The surface covered by this antibody Fv is a patch of strands and neighbouring loops on the UPF0102 protein HY58_16290 from Flavihumibacter. It mixes basic, acidic and hydrophobic side chains.

Target sequence: MRIHLDTGRSGEKLAAEWLSQRGYTILACNWKYGRKEIDIIASLDNILHFIEVKTRRGHGFGMPEEQVTRKKLKNIKTAAEAYLETFPQWRRVQFDIVSIIYAPGGHNIQLLEDIS

Starting Fv: VH: QVQLVQSGAEVKKPGASVKVSCKASGYTFTDYAIVWVRQAPGQGLEWMGDLYLKRGKAFYSENFKGRVTMTRDTSTSTVYMELSSLRSEDTAVYYCARLVNEYNYLDHWGQGTLVTVSS VL: DIQMTQSPSSLSASVGDRVTITCQASQDINNYLSWYQQKPGKAPKLLIYYANNLEDGVPSRFSGSGSGQDYTLTISSLQPEDFATYYCLQNSPRTMTFGQGTKLEIK

Predicted structure:
């Protein structure tokens, strides 16, 4: 079976399925509040996870990890505040990255937990 | 039937550490977080931290300034709270309690463990 | 952090009296408040969760009310076994804060 692996939303669907297989309950995908977006909102162990999905093909140049992480974390935290105003029952939250690296023979998925 | 059974009373000197255990039974151990609360003699209740048991993630009160560590052993259904650099004001009864995530309340409590810190 | 102000700090009452105890939060806690009873030498016991839900096995003379920042525990007809210390707990995100406690003594 051949599936187009490089669509704009295929990485987020793959991440959600991968997380679900690892016991996460997927609560929302592409959650929007105004111009802000969270790629995946999920729960595990009664902790709410706000997840950024990053996809790359093979070799890529990255910005300094510290700078990229700081900016993305601020944006995710701002959107998360809006989510938590609507769903205030969540006592504990965590911010994570799912990294997907596509290669000719498949893909590699890595979870980077607790990037706050 | 839900039970939380804590280890016995301890007497410690200032500067020492204490490790209190809390053994859970009557439910699926990892489905609920465990909260630690203490009560000094004649005082109210003070939250110390909570431990989420599937991955062992803990959240601590700022009041303990990194002196507290919470861990679990899933094979024995037991959680531990260790408090280091003990001071006389750490004399208290220490409770573990089960956290119900829906509406965030403490439905079952251990019997308490008296820790006395004296010279 | 959310501050909880519980009042009164103590009160004396007779068997049969109606008793009220209040907790005020420094901000809206969206009914994430629970009430506990503690007798000397014993662990606290849950009475009420989510502001007004009676825990199984707790006598119906206990009730909770309130919303937003202001919450009340009521004992409709005080019994001898109700002399204890009562605590509220707010447990909305990030921290847990107990009220200071209300000691209820027999007259």
């Amino acid at each position: 079976m051949r599936i187009h692996l490089d669509t704009g939303r295929s990485g987020e669907k793959l991440a959600a399925e991968w997380l679900s297989q690892r016991g996460y309950t997927i609560l929302a995908c592409n959650w929007k509040y105004g111009r802000k977006e969270i790629d995946i909102i999920a729960s595990l162990d009664n902790i709410l996870h706000f997840i950024e999905v990053k996809t790359r093909r093979g070799h890529g140049f990255g910005m300094p990890e510290e700078q990229v992480t700081r900016k993305k974390l601020k944006n995710i935290k701002t959107a998360a505040e809006a989510y938590l105003e609507t769903f205030p029952q969540w006592r504990r939250v965590q911010f994570d990255i799912v990294s997907i690296i596509y290669a000719p023979g498949g893909h590699n998925i890595q979870l980077l937990e607790d990037i706050s | 039937q839900v039970q939380l059974v804590q280890s016995g009373a301890e007497v410690k000197k200032p500067g020492a550490s204490v490790k209190v255990s809390c053994k859970a039974s009557g439910y699926t151990f990892t489905d609920y977080a465990i909260v630690w609360v203490r009560q000094a003699p004649g005082q109210g209740l003070e939250w110390m931290g909570d431990l989420y048991l599937k991955r062992g993630k803990a959240f601590y009160s700022e009041n303990f300034k990194g002196r507290v560590t919470m861990t679990r052993d899933t094979s024995t259904s037991t959680v531990y709270m260790e408090l280091s650099s003990l001071r006389s004001e750490d004399t208290a009864v220490y409770y573990c309690a089960r956290l119900v995530n829906e509406y965030n309340y403490l439905d079952h409590w251990g019997q308490g463990t008296l820790v006395t810190v004296s010279s | 952090d959310i501050q909880m102000t519980q009042s009164p700090s103590s009160l004396s009452a007779s068997v049969g009296d109606r008793v009220t105890i209040t907790c005020q939060a420094s901000q809206d806690i969206n009914n994430y408040l629970s009430w506990y009873q503690q007798k000397p030498g014993k662990a606290p016991k849950l009475l009420i969760y989510y502001a007004n839900n009676l825990e199984d096995g707790v006598p119906s003379r206990f009730s909770g009310s309130g919303s937003g920042q202001d919450y009340t525990l009521t004992i409709s007809s005080l019994q001898p076994e109700d002399f204890a210390t009562y605590y509220c707990l707010q447990n909305s995100p990030r921290t847990m804060t107990f009220g200071q406690g209300t000691k209820l003594e027999i007259k």

All structures and binding outcomes here are computer predictions, not measurements. Numbering runs sequentially along each chain. Each mutant is compared with the template, meaning the best design so far.

Q: Do heavy-chain L99F and light-chain N91D make the Fv bind better?

A: Yes, predicted binding goes up. Both original residues only graze target Arg91. Now heavy-chain Phe99 in CDR-H3 packs against it, while light-chain Asp91 in CDR-L3 forms salt bridges with target Arg91 and Arg92. An aromatic face and a carboxylate both suit arginine, so either could be responsible. This mutant becomes the template.

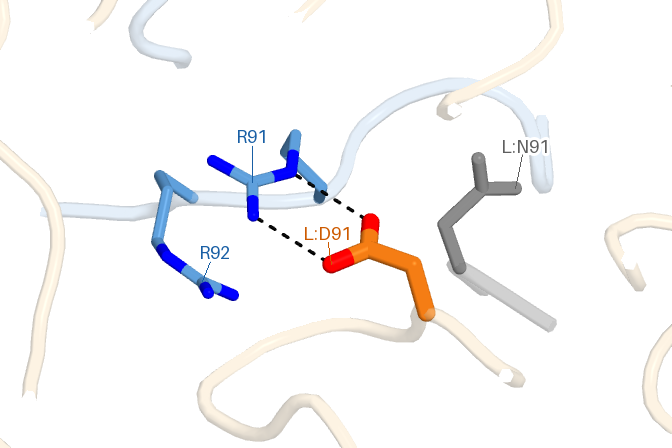
Light-chain N91D beside target Arg91 and Arg92, with the old side chain gray, the new one orange and target residues blue. Dashes in these pictures mark polar contacts in a single prediction; the text goes by what most predictions agree on, which may be fewer bonds.

Q: Does heavy-chain F99P with light-chain Y32D retain, exceed or fall short of the template's binding?

A: It falls far short in the prediction, with no reliable docking. The mutant gives up two aromatic contacts: heavy-chain Phe99 on target Arg91, and light-chain Tyr32, in CDR-L1, on target Pro88 and Gln89. Either loss could matter.

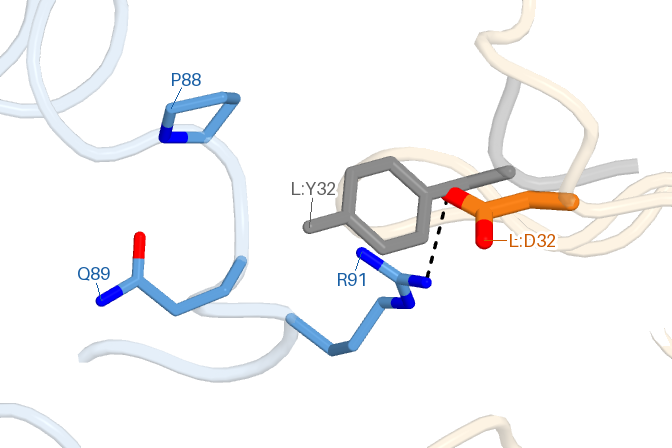
Light-chain Y32D with target Pro88, Gln89 and Arg91.

Q: Is heavy-chain R55E with light-chain S92T going to bind worse?

A: Yes, far worse by prediction, and the model cannot place it with confidence. Heavy-chain Arg55 in CDR-H2 lies against target Leu44 and pairs with target Glu113, which glutamate would probably repel. Light-chain Ser92 only brushes the two target arginines, but its replacement may contribute too.

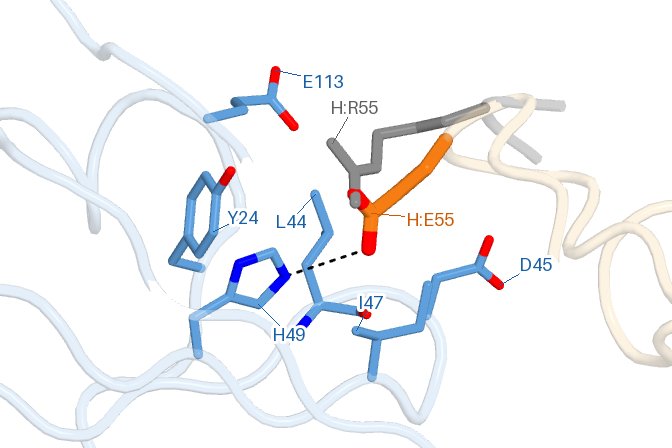
Heavy-chain R55E with target Tyr24, Leu44, Asp45, Ile47, His49 and Glu113.

Q: Should I expect heavy-chain F59D and N104Y to leave binding intact, or change it?

A: Expect a large change for the worse, with no dependable complex. Heavy-chain Phe59 covers target Ile47 and Arg92, which aspartate could hardly do. Heavy-chain Asn104 makes only glancing contact with target Gln89 and Arg91, and the effect of tyrosine there cannot be separated out.

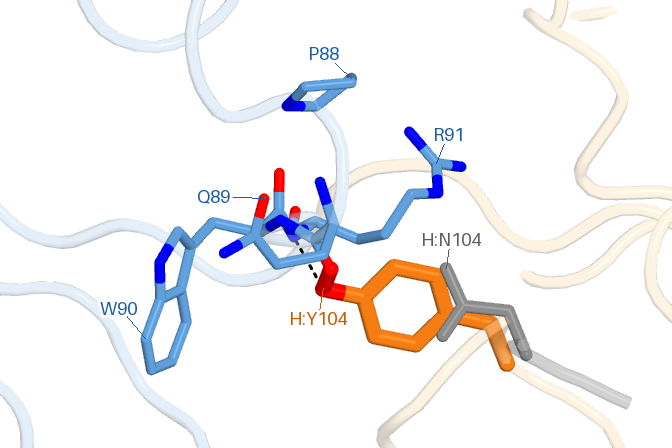
Heavy-chain N104Y with target Pro88, Gln89, Trp90 and Arg91.

Q: How should heavy-chain L53F rank against the template?

A: Far below it in predicted binding, with no convincing binding mode. Heavy-chain Leu53 hardly reaches target Asp45, so contacts do not explain this. Perhaps the larger ring distorts CDR-H2.

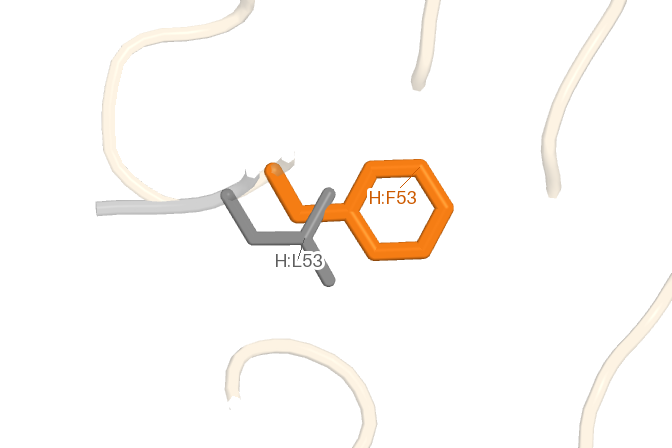
Heavy-chain L53F, with no target residue near enough to draw.

Q: Is heavy-chain N104R a gain-of-affinity substitution?

A: Yes, predicted affinity improves. Where asparagine only skims the target, this CDR-H3 arginine hydrogen-bonds to the backbone of target Pro88 and packs against target Arg91. Its reach seems to outweigh both the nearby like charge and the loss of light-chain Tyr32's contact with target Pro88. N104R joins the template.

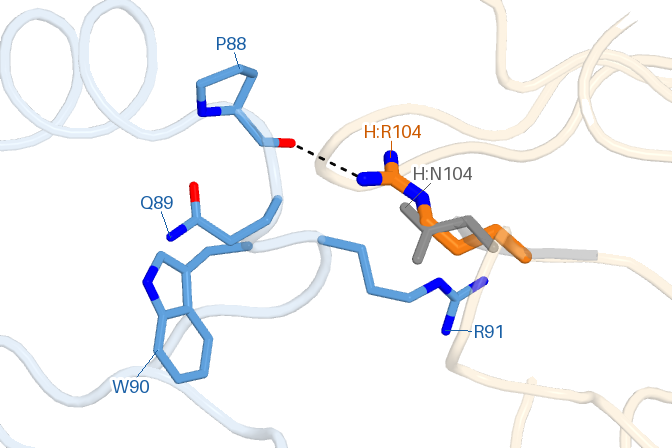
Heavy-chain N104R with target Pro88, Gln89, Trp90 and Arg91.

Q: Does light-chain S92E make the Fv bind better?

A: No, it is predicted to bind worse. The backbone of light-chain Ser92 hydrogen-bonds to target Arg92 in the current template, whereas glutamate holds no lasting contact. CDR-H2 gains contacts with target Asp45, apparently without compensating. A nearby arginine does not guarantee that an added acid finds a partner.

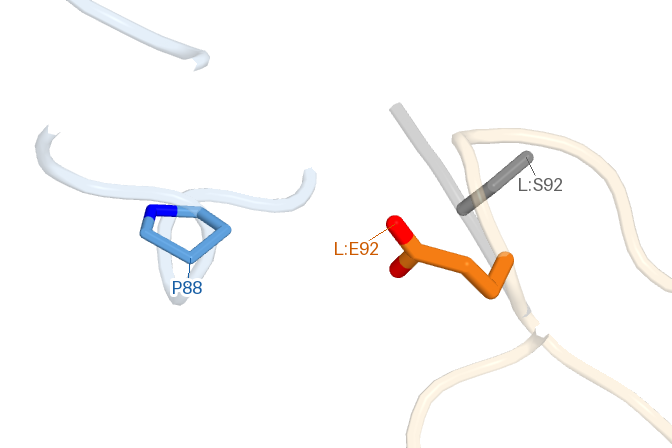
Light-chain S92E with target Pro88.

Q: Does heavy-chain Y103L with light-chain P93Y retain, exceed or fall short of the template's binding?

A: Its computed binding falls short. Heavy-chain position 103 has no stable target contact with either residue. Light-chain Pro93 sits lightly against target Trp90, Arg91 and Arg92, while tyrosine packs on target Leu84. The hydrogen bond from light-chain Ser92 disappears, but neither substitution can be singled out as the cause.

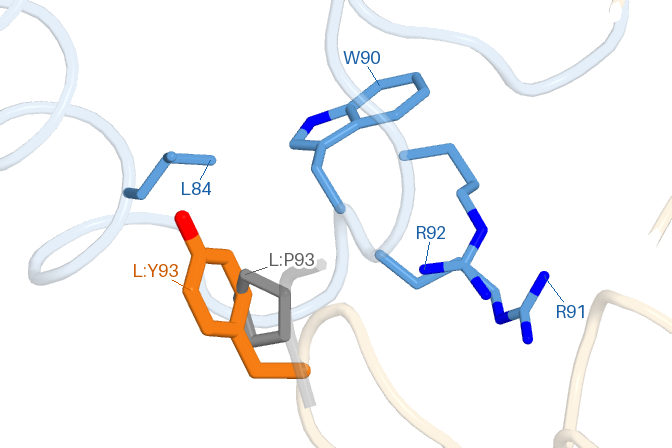
Light-chain P93Y with target Leu84, Trp90, Arg91 and Arg92.

Q: Is light-chain P93Y with T95S going to bind worse?

A: No, it is predicted to bind better. Light-chain Tyr93 now packs against target Leu84 and Arg91 and hydrogen-bonds to target Glu85. Light-chain Ser95 gives up threonine's faint contact with target Arg92. Heavy-chain Trp47 comes to rest on that arginine, and heavy-chain Arg55 adds bonds to target Asp45 and the Leu44 backbone. The tyrosine's value seems to depend on the substitution accompanying it. Both substitutions enter the template.

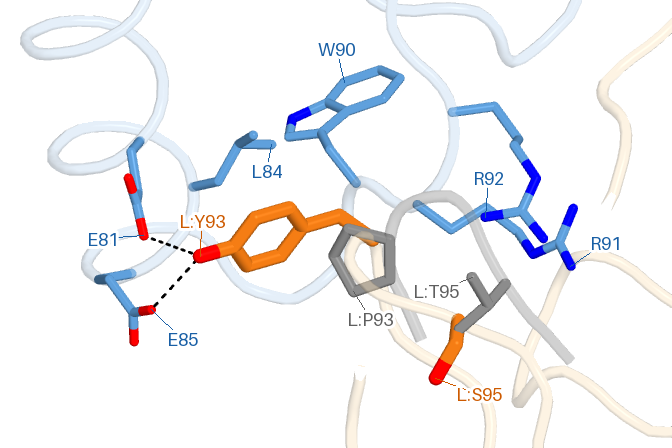
Light-chain P93Y and T95S with target Glu81, Leu84, Glu85, Trp90, Arg91 and Arg92.

Q: Should I expect light-chain S92P to leave binding intact, or change it?

A: Expect it to become much worse. The backbone hydrogen bond to target Arg92 goes, as it does with glutamate, along with the new heavy-chain Trp47 and Arg55 contacts. Both results suggest that serine supports a CDR-L3 shape that these replacements disturb.

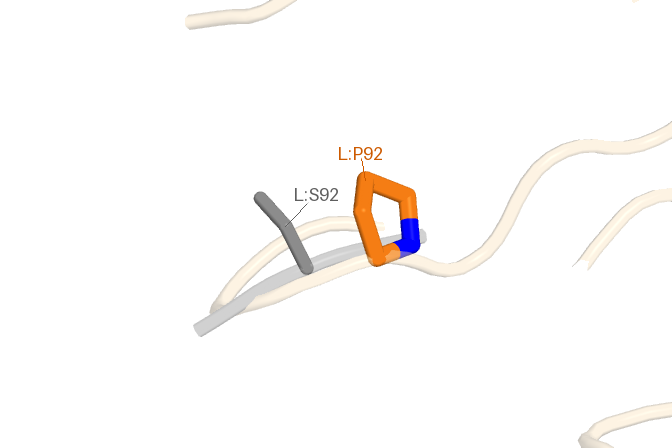
Light-chain S92P, with no target residue within drawing range.

Q: How should heavy-chain K54A with K57T rank against the template?

A: Well below it, with a large predicted drop. Heavy-chain Lys54 packs against target Asp45, which alanine scarcely reaches. Heavy-chain Thr57 keeps lysine's contact with target Ile47 but loses the salt bridge to target Asp114. Removing two positive charges beside these acids probably hurts, though their shares are unknown.

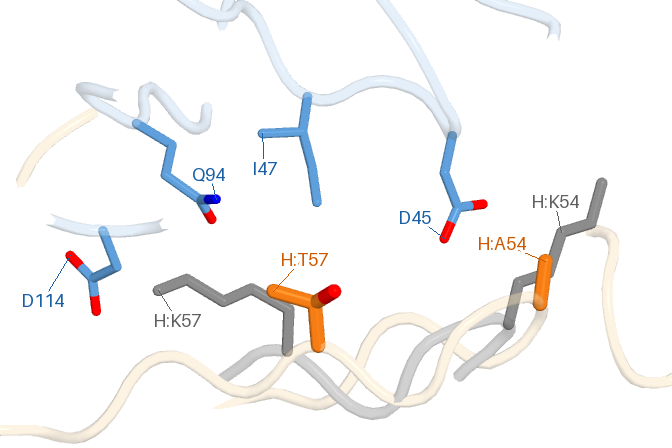
Heavy-chain K57T and K54A with target Asp45, Ile47, Gln94 and Asp114.

Q: Is heavy-chain Y52K a gain-of-affinity substitution?

A: No, predicted affinity drops sharply and the docking becomes uncertain. Heavy-chain Tyr52 lies against target Ile47 and Arg92 and hydrogen-bonds to target Arg91. Lysine removes the ring and likely brings a positive charge too close to both arginines.

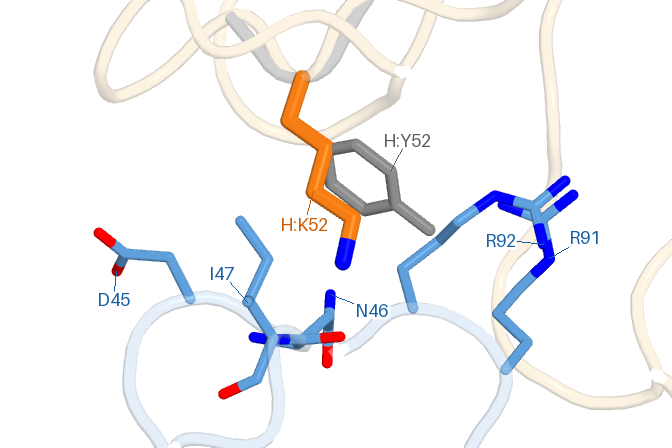
Heavy-chain Y52K, overlaid on the template's pose, with target Asp45, Asn46, Ile47, Arg91 and Arg92.

Q: Does light-chain Y93E make the Fv bind better?

A: No, modelled binding is much worse. Glutamate loses tyrosine's contacts with target Leu84 and Glu85 and only grazes target Arg91. A carboxylate is probably a poor match for a leucine and another acid. This single substitution supports a real role for the tyrosine in the model.

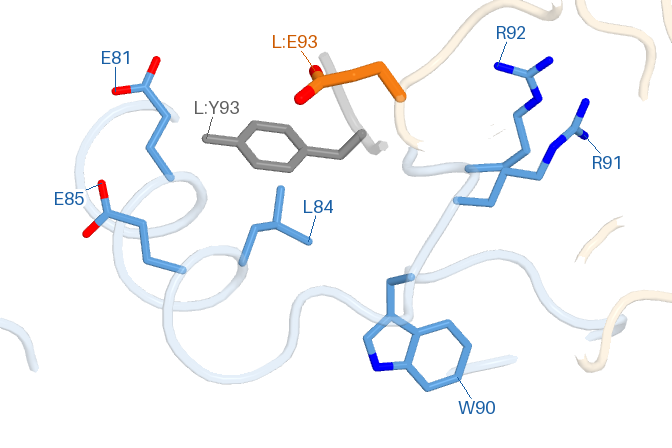
Light-chain Y93E with target Glu81, Leu84, Glu85, Trp90, Arg91 and Arg92.

Q: Does heavy-chain R104N with light-chain Y93P retain, exceed or fall short of the template's binding?

A: It is predicted to fall far short. Both positions revert to their starting residues. Heavy-chain Asn104 loses arginine's hydrogen bonds to the backbone of target Pro88 and Gln89. Light-chain Pro93 still packs on target Leu84 but lacks the bond to target Glu85. Both losses plausibly contribute.

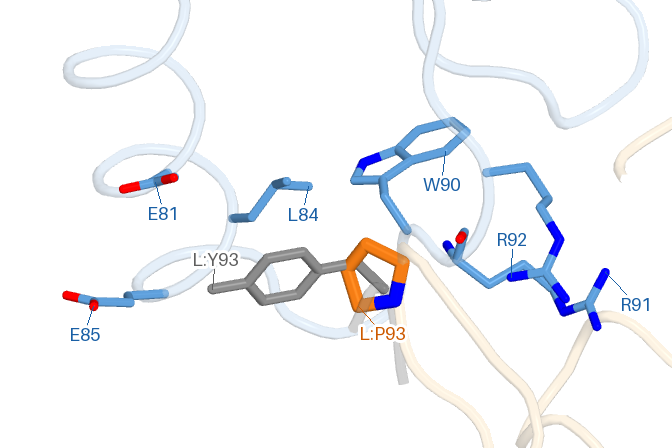
Light-chain Y93P with target Glu81, Leu84, Glu85, Trp90, Arg91 and Arg92.

The best design carries heavy-chain L99F and N104R with light-chain N91D, P93Y and T95S. Its interface is modelled with confidence, and its predicted binding is far better than at the start.

Final Fv: VH: QVQLVQSGAEVKKPGASVKVSCKASGYTFTDYAIVWVRQAPGQGLEWMGDLYLKRGKAFYSENFKGRVTMTRDTSTSTVYMELSSLRSEDTAVYYCARFVNEYRYLDHWGQGTLVTVSS VL: DIQMTQSPSSLSASVGDRVTITCQASQDINNYLSWYQQKPGKAPKLLIYYANNLEDGVPSRFSGSGSGQDYTLTISSLQPEDFATYYCLQDSYRSMTFGQGTKLEIK

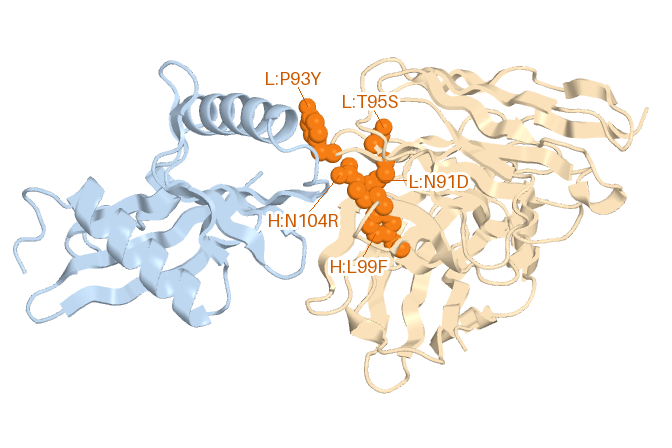
The final complex, with the target pale blue, the Fv pale orange and side chains that differ from the start as orange spheres.

So what does this target want? The predictions favor surrounding its Arg91 and Arg92 with acids (heavy-chain Asp50, light-chain Asp91) and aromatic rings (heavy-chain Trp47, Tyr52, Phe59 and Phe99). They favor long, basic side chains at heavy-chain 54, 55 and 57, facing target Asp45, Glu113 and Asp114. Heavy-chain Arg104 suits the backbone of target Pro88 and Gln89, and light-chain Tyr93, in combination with Ser95, suits target Leu84 and Glu85.

The same predictions argue against trading interface rings for charges or stripping positive charge from CDR-H2. They also favor keeping heavy-chain Leu53 and light-chain Ser92, where replacements can be costly despite few direct contacts.